Designing a minibinder against a globin

The target is a globin from a Campylobacteraceae bacterium.

Target sequence: MVNYDYTTAVMGERPEVTLPNKEFLEQLTPKGFMDMINDFYSIVLDSEISHFFPDDEEEIEMIKKRNGSYFMMMCGGDDTYLKKYSGVFDQVKTHEMFSIPDKARIEWLHCWEQALKNIEDKVDHEHIQSYWNWLEVFSKHIVNYENDKKSHEDHAKS

Starting binder sequence: SSPEQKEKEIKAAKKLIKILEAEISGDSDNVSLDLSNLAGLPQDALQAIMQLLMNKGFDPPFDSVSYSKEEMKEIFREIIKVLKKWLEENQ

The two are predicted to dock like this:
Amino acid sequence: MVNYDYTTAVMGERPEVTLPNKEFLEQLTPKGFMDMINDFYSIVLDSEISHFFPDDEEEIEMIKKRNGSYFMMMCGGDDTYLKKYSGVFDQVKTHEMFSIPDKARIEWLHCWEQALKNIEDKVDHEHIQSYWNWLEVFSKHIVNYENDKKSHEDHAKS
Amino acid sequence: SSPEQKEKEIKAAKKLIKILEAEISGDSDNVSLDLSNLAGLPQDALQAIMQLLMNKGFDPPFDSVSYSKEEMKEIFREIIKVLKKWLEENQ
């Protein structure tokens, strides 16, 4: 049985992650993994957080391919992400930092729980558990869970 | 895996070490790594490197952290340690 636990993100903390077991992707297969990615994006685009995502179909398909290849690589998949979708790791970032409130992260995880339940008959549950545990911790890295909303706004202005 | 595949993986690991060593020893104001240089690495080394990068704030779907020059060099030293460990176990 998979335990879809949710824990609160803590302001300023970046907890260490453990990558999913390779067996998750091995049992699901690359095709099954991308079917799951498509299922997740259908769910999230019909959710309360759909406004964080583009409404252009071509952009959504590119996001699916890029993020799907990244998530597969983290599960032990091939290097498609590195060859096709990655860029330069550098000290000077030219793009905006992305952050979301913890409520949006929780809804994002709820969409993942729904997608994962749809594949529970295809993968041994311990490997689904490892993928969930990774998602749940990994997603904390992007949360602006400043419980003091005043401090967050003043940081952007100062 | 095949001897040919392992030789390719060894070459990729050694090439990346040289690239990283050059970035660490250089005087450039900007320290960087083209992530395509991680392609072709052995899977377990790649997994260790990606876990290390993610723990340092590299999360490409979200791009949430910037780094100082010295932080970048230290990350590169950690990557080199992973690659050297793999080479010691597989040469």
């Amino acid at each position: 049985m998979v335990n879809y636990d949710y824990t609160t993100a803590v302001m300023g903390e970046r907890p260490e992650v453990t990558l999913p077991n390779k067996e998750f992707l091995e049992q699901l297969t690359p095709k099954g993994f991308m079917d799951m990615i498509n299922d997740f994006y259908s769910i999230v685009l019909d959710s309360e957080i759909s406004h964080f995502f583009p409404d252009d179909e071509e952009e959504i398909e590119m996001i699916k391919k890029r993020n799907g290849s990244y998530f597969m690589m983290m599960c032990g998949g091939d290097d498609t992400y590195l060859k096709k979708y990655s860029g330069v790791f550098d000290q000077v970032k030219t793009h905006e930092m992305f952050s979301i409130p913890d409520k949006a992260r929780i809804e994002w995880l709820h969409c993942w729980e729904q997608a994962l339940k749809n594949i529970e008959d295809k993968v041994d549950h311990e490997h689904i558990q490892s993928y969930w545990n990774w998602l749940e911790v990994f997603s904390k890295h992007i949360v602006n869970y400043e419980n003091d909303k005043k401090s967050h706004e003043d940081h952007a202005k100062s | 895996s095949s001897p040919e595949q392992k030789e390719k993986e060894i070459k990729a690991a050694k090439k990346l070490i040289k690239i990283l060593e050059a970035e660490i020893s250089g005087d450039s104001d900007n320290v960087s790594l083209d992530l395509s240089n991680l392609a072709g690495l052995p899977q377990d080394a790649l997994q260790a490197i990606m876990q290390l990068l993610m723990n340092k704030g590299f999360d490409p779907p979200f791009d949430s952290v910037s780094y100082s020059k010295e932080e970048m060099k230290e990350i590169f030293r950690e990557i080199i340690k992973v690659l050297k460990k793999w080479l010691e176990e597989n040469q």

All structures and binding changes described here are computed predictions, and none has been checked by measurement.

1. Q: Met72, in the binder's third helix, rests against the target's Phe89, Asp90 and Gln91. What does Met72 to Trp do? A: Predicted binding is about the same, and Met stays. Trp keeps only the Phe89 contact, and binder Val31 loses its hydrogen bond to target Gln91. The large nonpolar ring may cover Phe89 well enough to offset the losses.

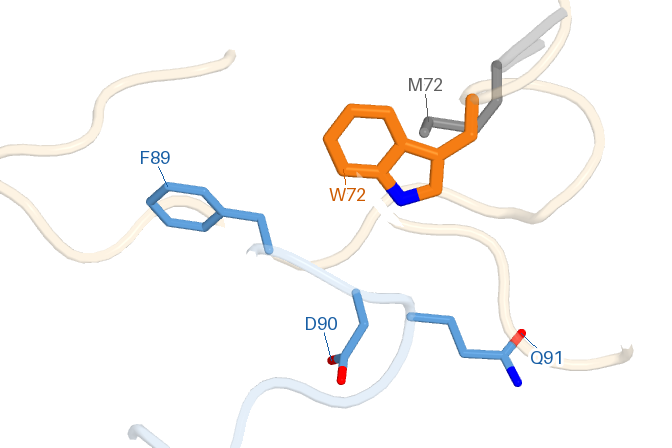
Met72 to Trp, with the old side chain in gray, the new one in orange, and target Phe89, Asp90 and Gln91 in blue. In every panel, a dashed line is a polar contact in that particular model; some don't hold up in repeat predictions, and the text doesn't count them.

2. Q: Asn55, in the binder's second helix, touches target Glu16 and hydrogen-bonds to the backbone of Val17. How does Asn55 to Asp fare? A: The variant is predicted to bind more weakly and is dropped. The pose shifts, leaving Asp only grazing target Arg14 and His141. Asp cannot donate a hydrogen bond as Asn does, and Glu16 may repel its charge.

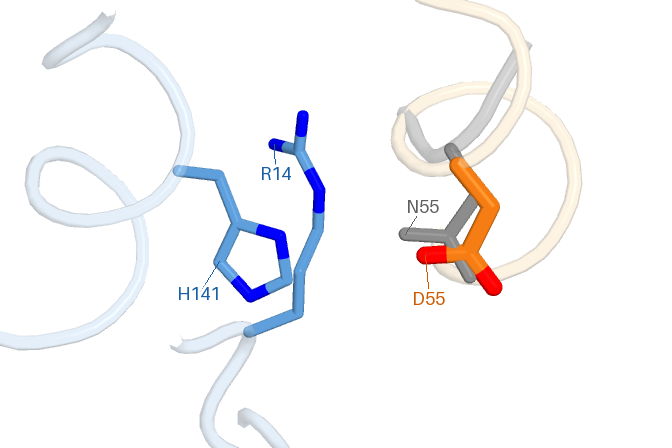
Asn55 to Asp near target Arg14 and His141, with the old binder laid onto the new pose.

3. Q: Binder loop residue Ala39 lies against target Lys83. What follows from Ala39 to Ser? A: This variant is predicted to bind more tightly and becomes the current lead. Ser keeps the Lys83 contact and hydrogen-bonds to target Asp79, which loses its bond to the backbone of binder Gly40. The small hydroxyl is probably a better partner for that carboxylate.

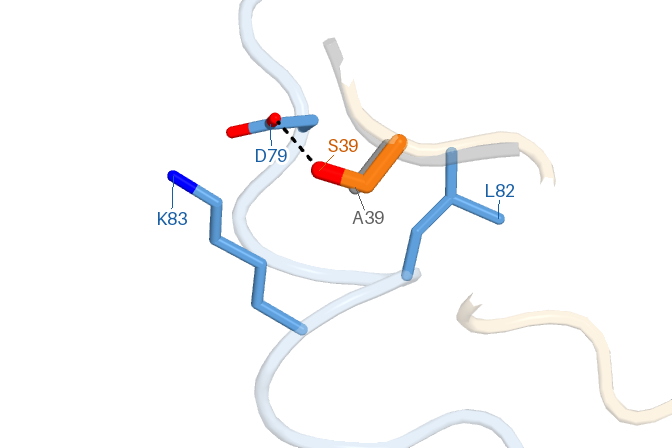
Ala39 to Ser beside target Asp79, Leu82 and Lys83.

4. Q: In the current lead, Met72 still meets target Phe89, Asp90 and Gln91. What about Met72 to Tyr? A: Weaker binding is predicted, so Met remains. Tyr reaches the same residues, but binder Tyr67 loses contact with Phe89, while other contacts form elsewhere. Since Trp was tolerated, the ring's shape or polar hydroxyl is a likelier cause than bulk.

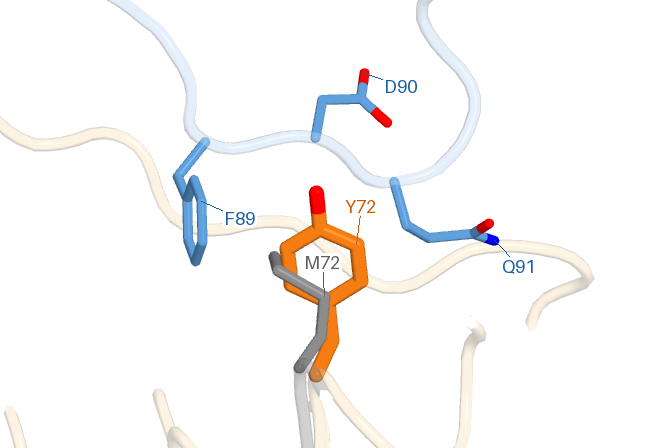
Met72 to Tyr with target Phe89, Asp90 and Gln91.

5. Q: Gln51, in the binder's second helix, hydrogen-bonds to the target's Val17 backbone and touches Leu19. How does Gln51 to Tyr compare? A: It is predicted to bind more weakly and is set aside. Tyr lies along target Glu16, Val17 and Leu19 and hydrogen-bonds to Glu16. That bond may be a poor exchange for the lost one to the backbone.

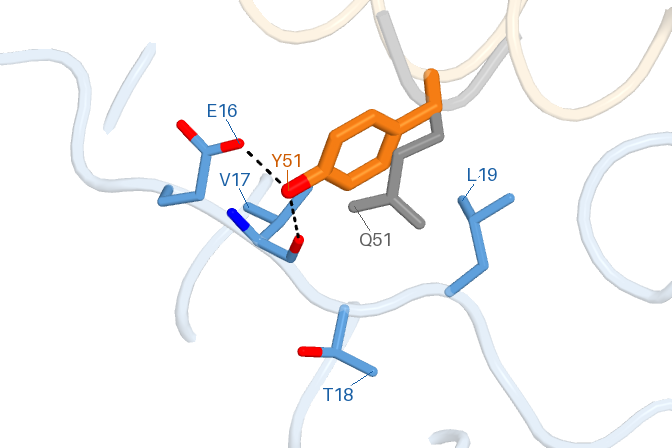
Gln51 to Tyr alongside target Glu16, Val17, Thr18 and Leu19.

6. Q: Binder loop residue Leu33 shares a backbone hydrogen bond with target Phe89. What happens with Leu33 to Tyr? A: The variant is predicted to bind far more weakly, and Leu is kept. The backbone bond survives, while binder Leu46 loses touch with target Met73. These contacts do not explain so large a drop.

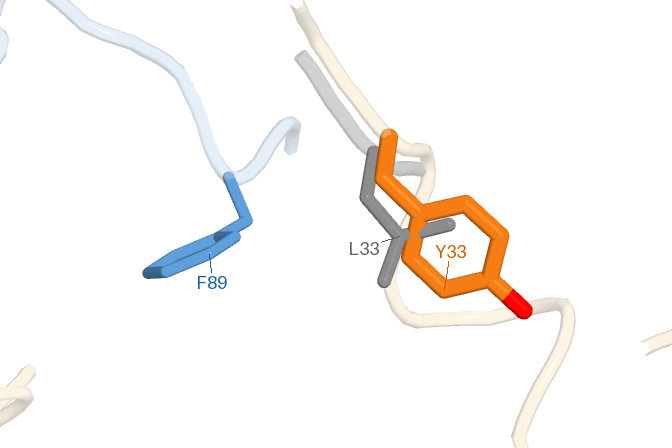
Leu33 to Tyr next to target Phe89.

7. Q: In the same binder loop, Leu35 nestles against target Ser86 and Phe89 and bonds backbone to backbone with Gly87. What does Leu35 to Phe bring? A: Much weaker predicted binding, so Leu stays. Phe retains Gly87 and Phe89 but loses Ser86, and binder Gln43 and Asn55 lose hydrogen bonds to the target's backbone. A poorly fitting ring may nudge the second helix out of place.

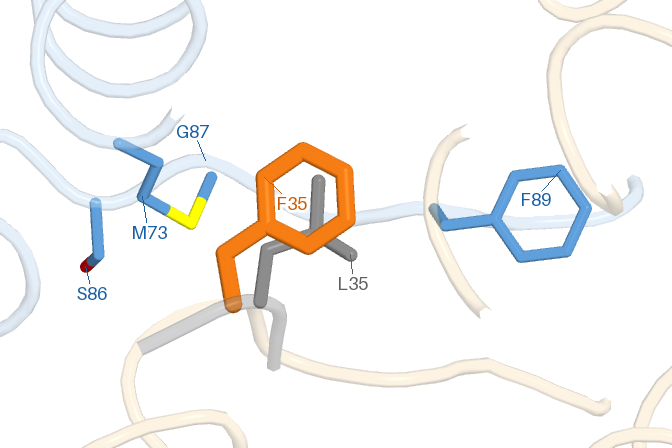
Leu35 to Phe among target Met73, Ser86, Gly87 and Phe89, with the old binder laid onto the new pose.

8. Q: Binder Met72 lies across target Phe89, Asp90 and Gln91. What is the effect of Met72 to Asp? A: This variant is predicted to bind far more weakly and is discarded. Asp hydrogen-bonds to the Gln91 backbone but gives up Met's packing and brings a negative charge near Asp90. Taken with Trp and Tyr, this suggests that the site prefers a nonpolar side chain.

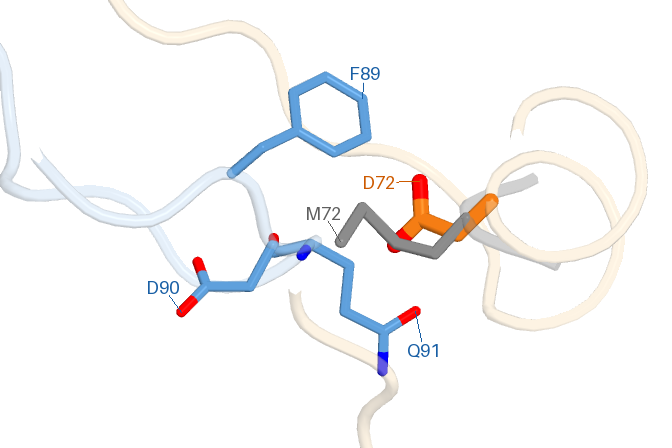
Met72 to Asp with target Phe89, Asp90 and Gln91.

9. Q: Binder Leu35 contacts target Ser86 and Phe89 and pairs with the Gly87 backbone. How does Leu35 to Ile turn out? A: Binding is predicted to be far weaker, and the current lead stands. Ile keeps all those contacts, though binder Ser39 parts from target Lys83, so the contacts explain little. With Phe also disfavored, Leu's particular shape seems to matter.

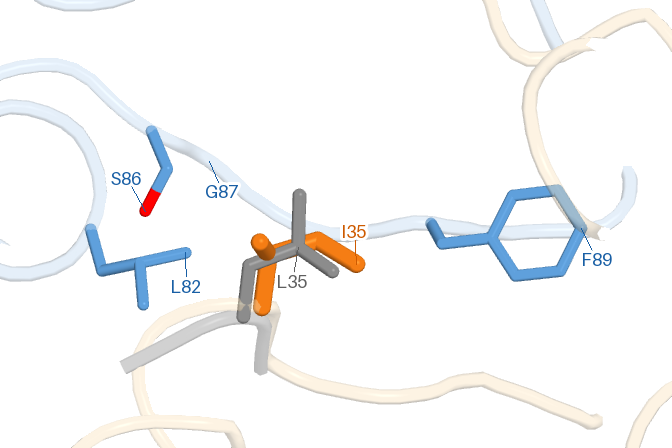
Leu35 to Ile among target Leu82, Ser86, Gly87 and Phe89.

10. Q: Lys69, in the binder's third helix, only brushes target Gln91. What comes of Lys69 to Ser? A: Predicted binding is essentially unchanged, and the mutation is not kept. Ser makes the same glancing contact, so neither side chain is likely to contribute much.

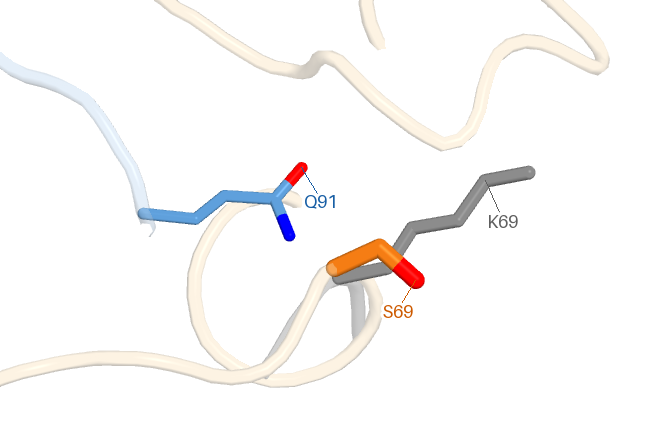
Lys69 to Ser near target Gln91.

11. Q: Binder loop residue Ser68 also skims target Gln91. What about Ser68 to Ala? A: The variant is predicted to bind about as tightly as the current lead, which stays. Ala has no lasting contact with the target. Binder Asp59 gains bonds to target Arg14 and His141, apparently without net benefit.

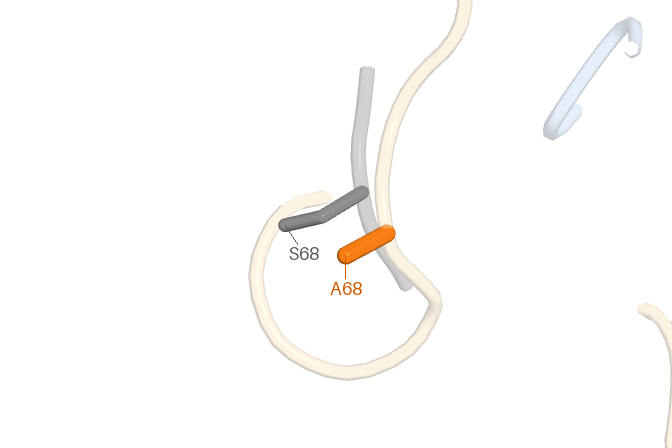
Ser68 to Ala, with no target residue close enough to draw.

12. Q: Binder loop residue Phe62 sits against target Trp108, Phe138 and Ile142. What does Phe62 to Thr do? A: The variant is predicted to bind far more weakly, so Phe is retained. Thr reaches only Ile142, probably because it is too short and polar to cover this hydrophobic patch.

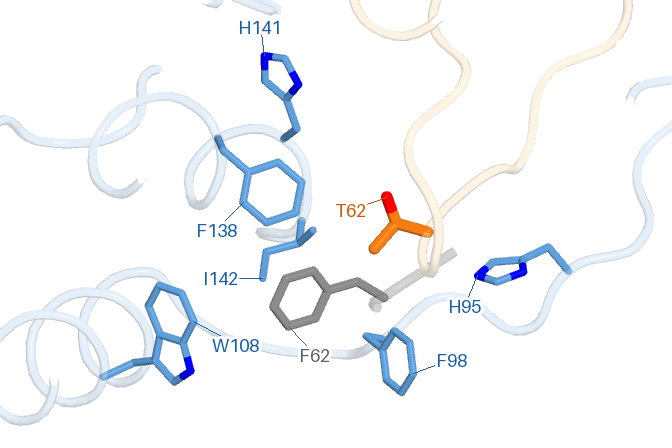
Phe62 to Thr with target residues including Phe98, Trp108, Phe138 and Ile142.

13. Q: Met54, in the binder's second helix, tucks among target Val17, Met74, Trp134 and Phe138. How does Met54 to Gln fare? A: Tighter binding is predicted, and the mutation joins Ser39 in the current lead. Gln keeps those contacts and hydrogen-bonds to Trp134, while its backbone bonds to target His141. Being close to Met in length, it likely fills the same space while satisfying a polar group in a mostly nonpolar pocket.

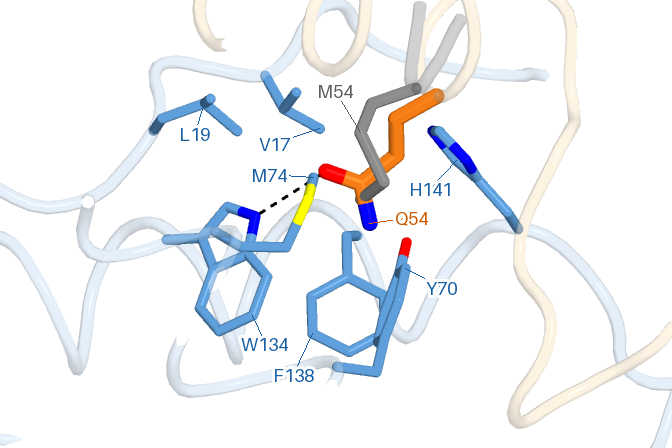
Met54 to Gln amid target residues including Val17, Met74, Trp134, Phe138 and His141.

14. Q: Binder Gln54 now occupies that pocket, with hydrogen bonds to target Trp134 and His141. What follows from Gln54 to Asp? A: This variant is predicted to bind far more weakly, and Gln stays. No reliable pose emerges, so its contacts are unknown. Burying a shorter, charged side chain among nonpolar residues would plausibly be costly.

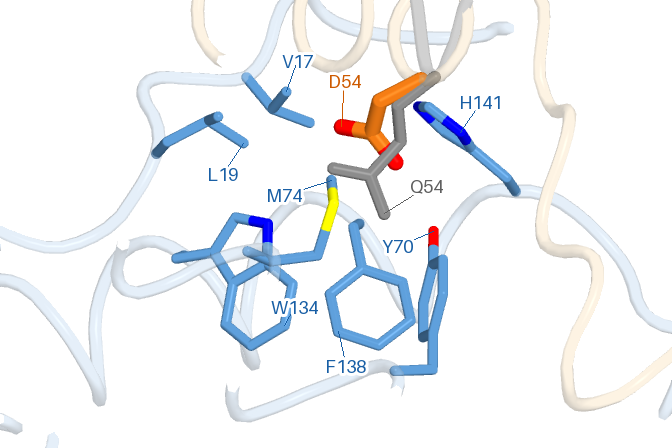
Gln54 to Asp laid onto the earlier design's pose, with target residues including Val17, Met74, Trp134 and Phe138.

15. Q: Binder loop residue Pro61 leans on target Tyr70 and Phe71. What happens with Pro61 to Gln? A: The variant is predicted to bind more tightly and takes over as the current lead. Gln contacts target Asn67 and Phe71, while Tyr70 now touches binder Met50 and hydrogen-bonds to binder Gln54. Removing the rigid proline may let the loop and the neighboring helix settle more closely.

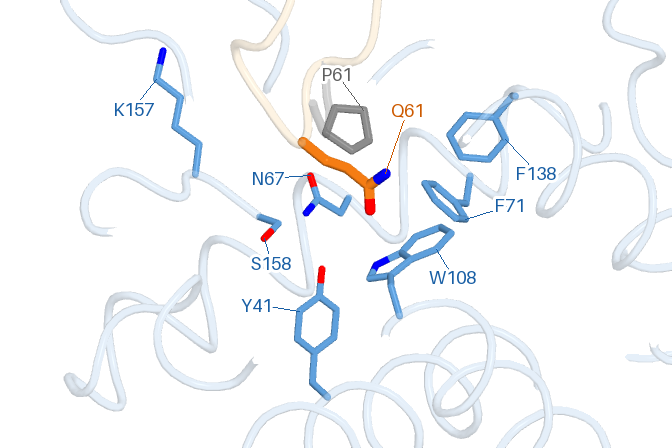
Pro61 to Gln with target residues including Tyr41, Asn67 and Phe71.

16. Q: In the current lead, Phe62 rests on target Phe98, Ile100 and Ile142. How does Phe62 to Glu compare? A: It is predicted to bind more weakly and is not adopted. Glu finds no stable partner, and binder Asp63 and Ser64 lose hydrogen bonds to the target's backbone. As with Thr, a polar side chain appears ill suited to this patch.

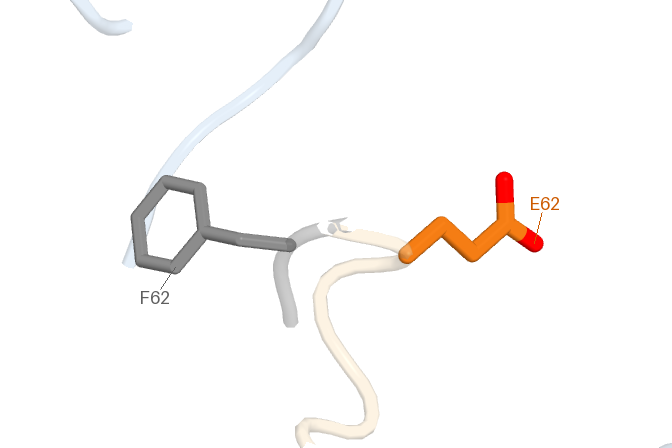
Phe62 to Glu, with the old binder laid onto the new pose and no target residue close enough to draw.

The best design overall combines Ala39 to Ser, Met54 to Gln and Pro61 to Gln. It is predicted to bind far more tightly than the starting binder, and its interface is modelled with confidence.

Final binder sequence: SSPEQKEKEIKAAKKLIKILEAEISGDSDNVSLDLSNLSGLPQDALQAIMQLLQNKGFDPQFDSVSYSKEEMKEIFREIIKVLKKWLEENQ

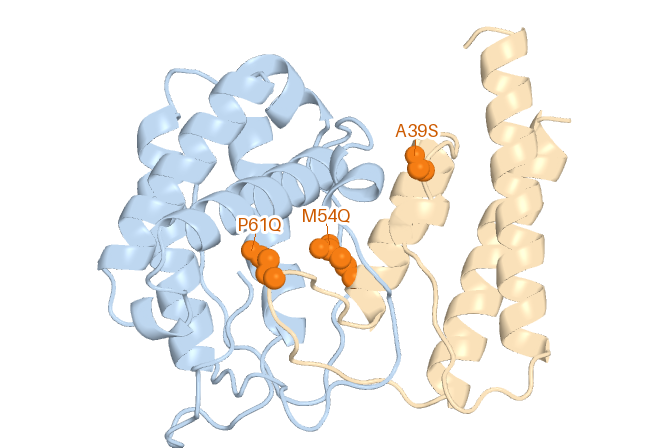
The final complex, with the target in pale blue, the binder in pale orange, and side chains that differ from the start as orange spheres.

For this target, the predictions favor well-fitted nonpolar side chains in two regions. Along the target loop from Ser86 to Gln91, they favor Leu at binder positions 33 and 35, where the two backbones pair, and Met at 72 against target Phe89, with Trp tolerated. At the hydrophobic patch around target Ile142, they favor Phe at binder position 62.

Elsewhere they favor neutral polar side chains on the binder: Ser at 39 for target Asp79, Gln at 54 for Trp134 and Tyr70, and Gln at 61 beside Asn67 and Phe71. The amides of binder Gln51 and Asn55 hold the target's Val17 backbone, while binder positions 68 and 69 seem to matter little.

The predictions argue against acidic residues at binder positions 54, 55, 62 and 72, Tyr at 33, 51 and 72, and a small polar residue at 62. At position 35 they disfavor even nonpolar substitutes, both Phe and the closely related Ile.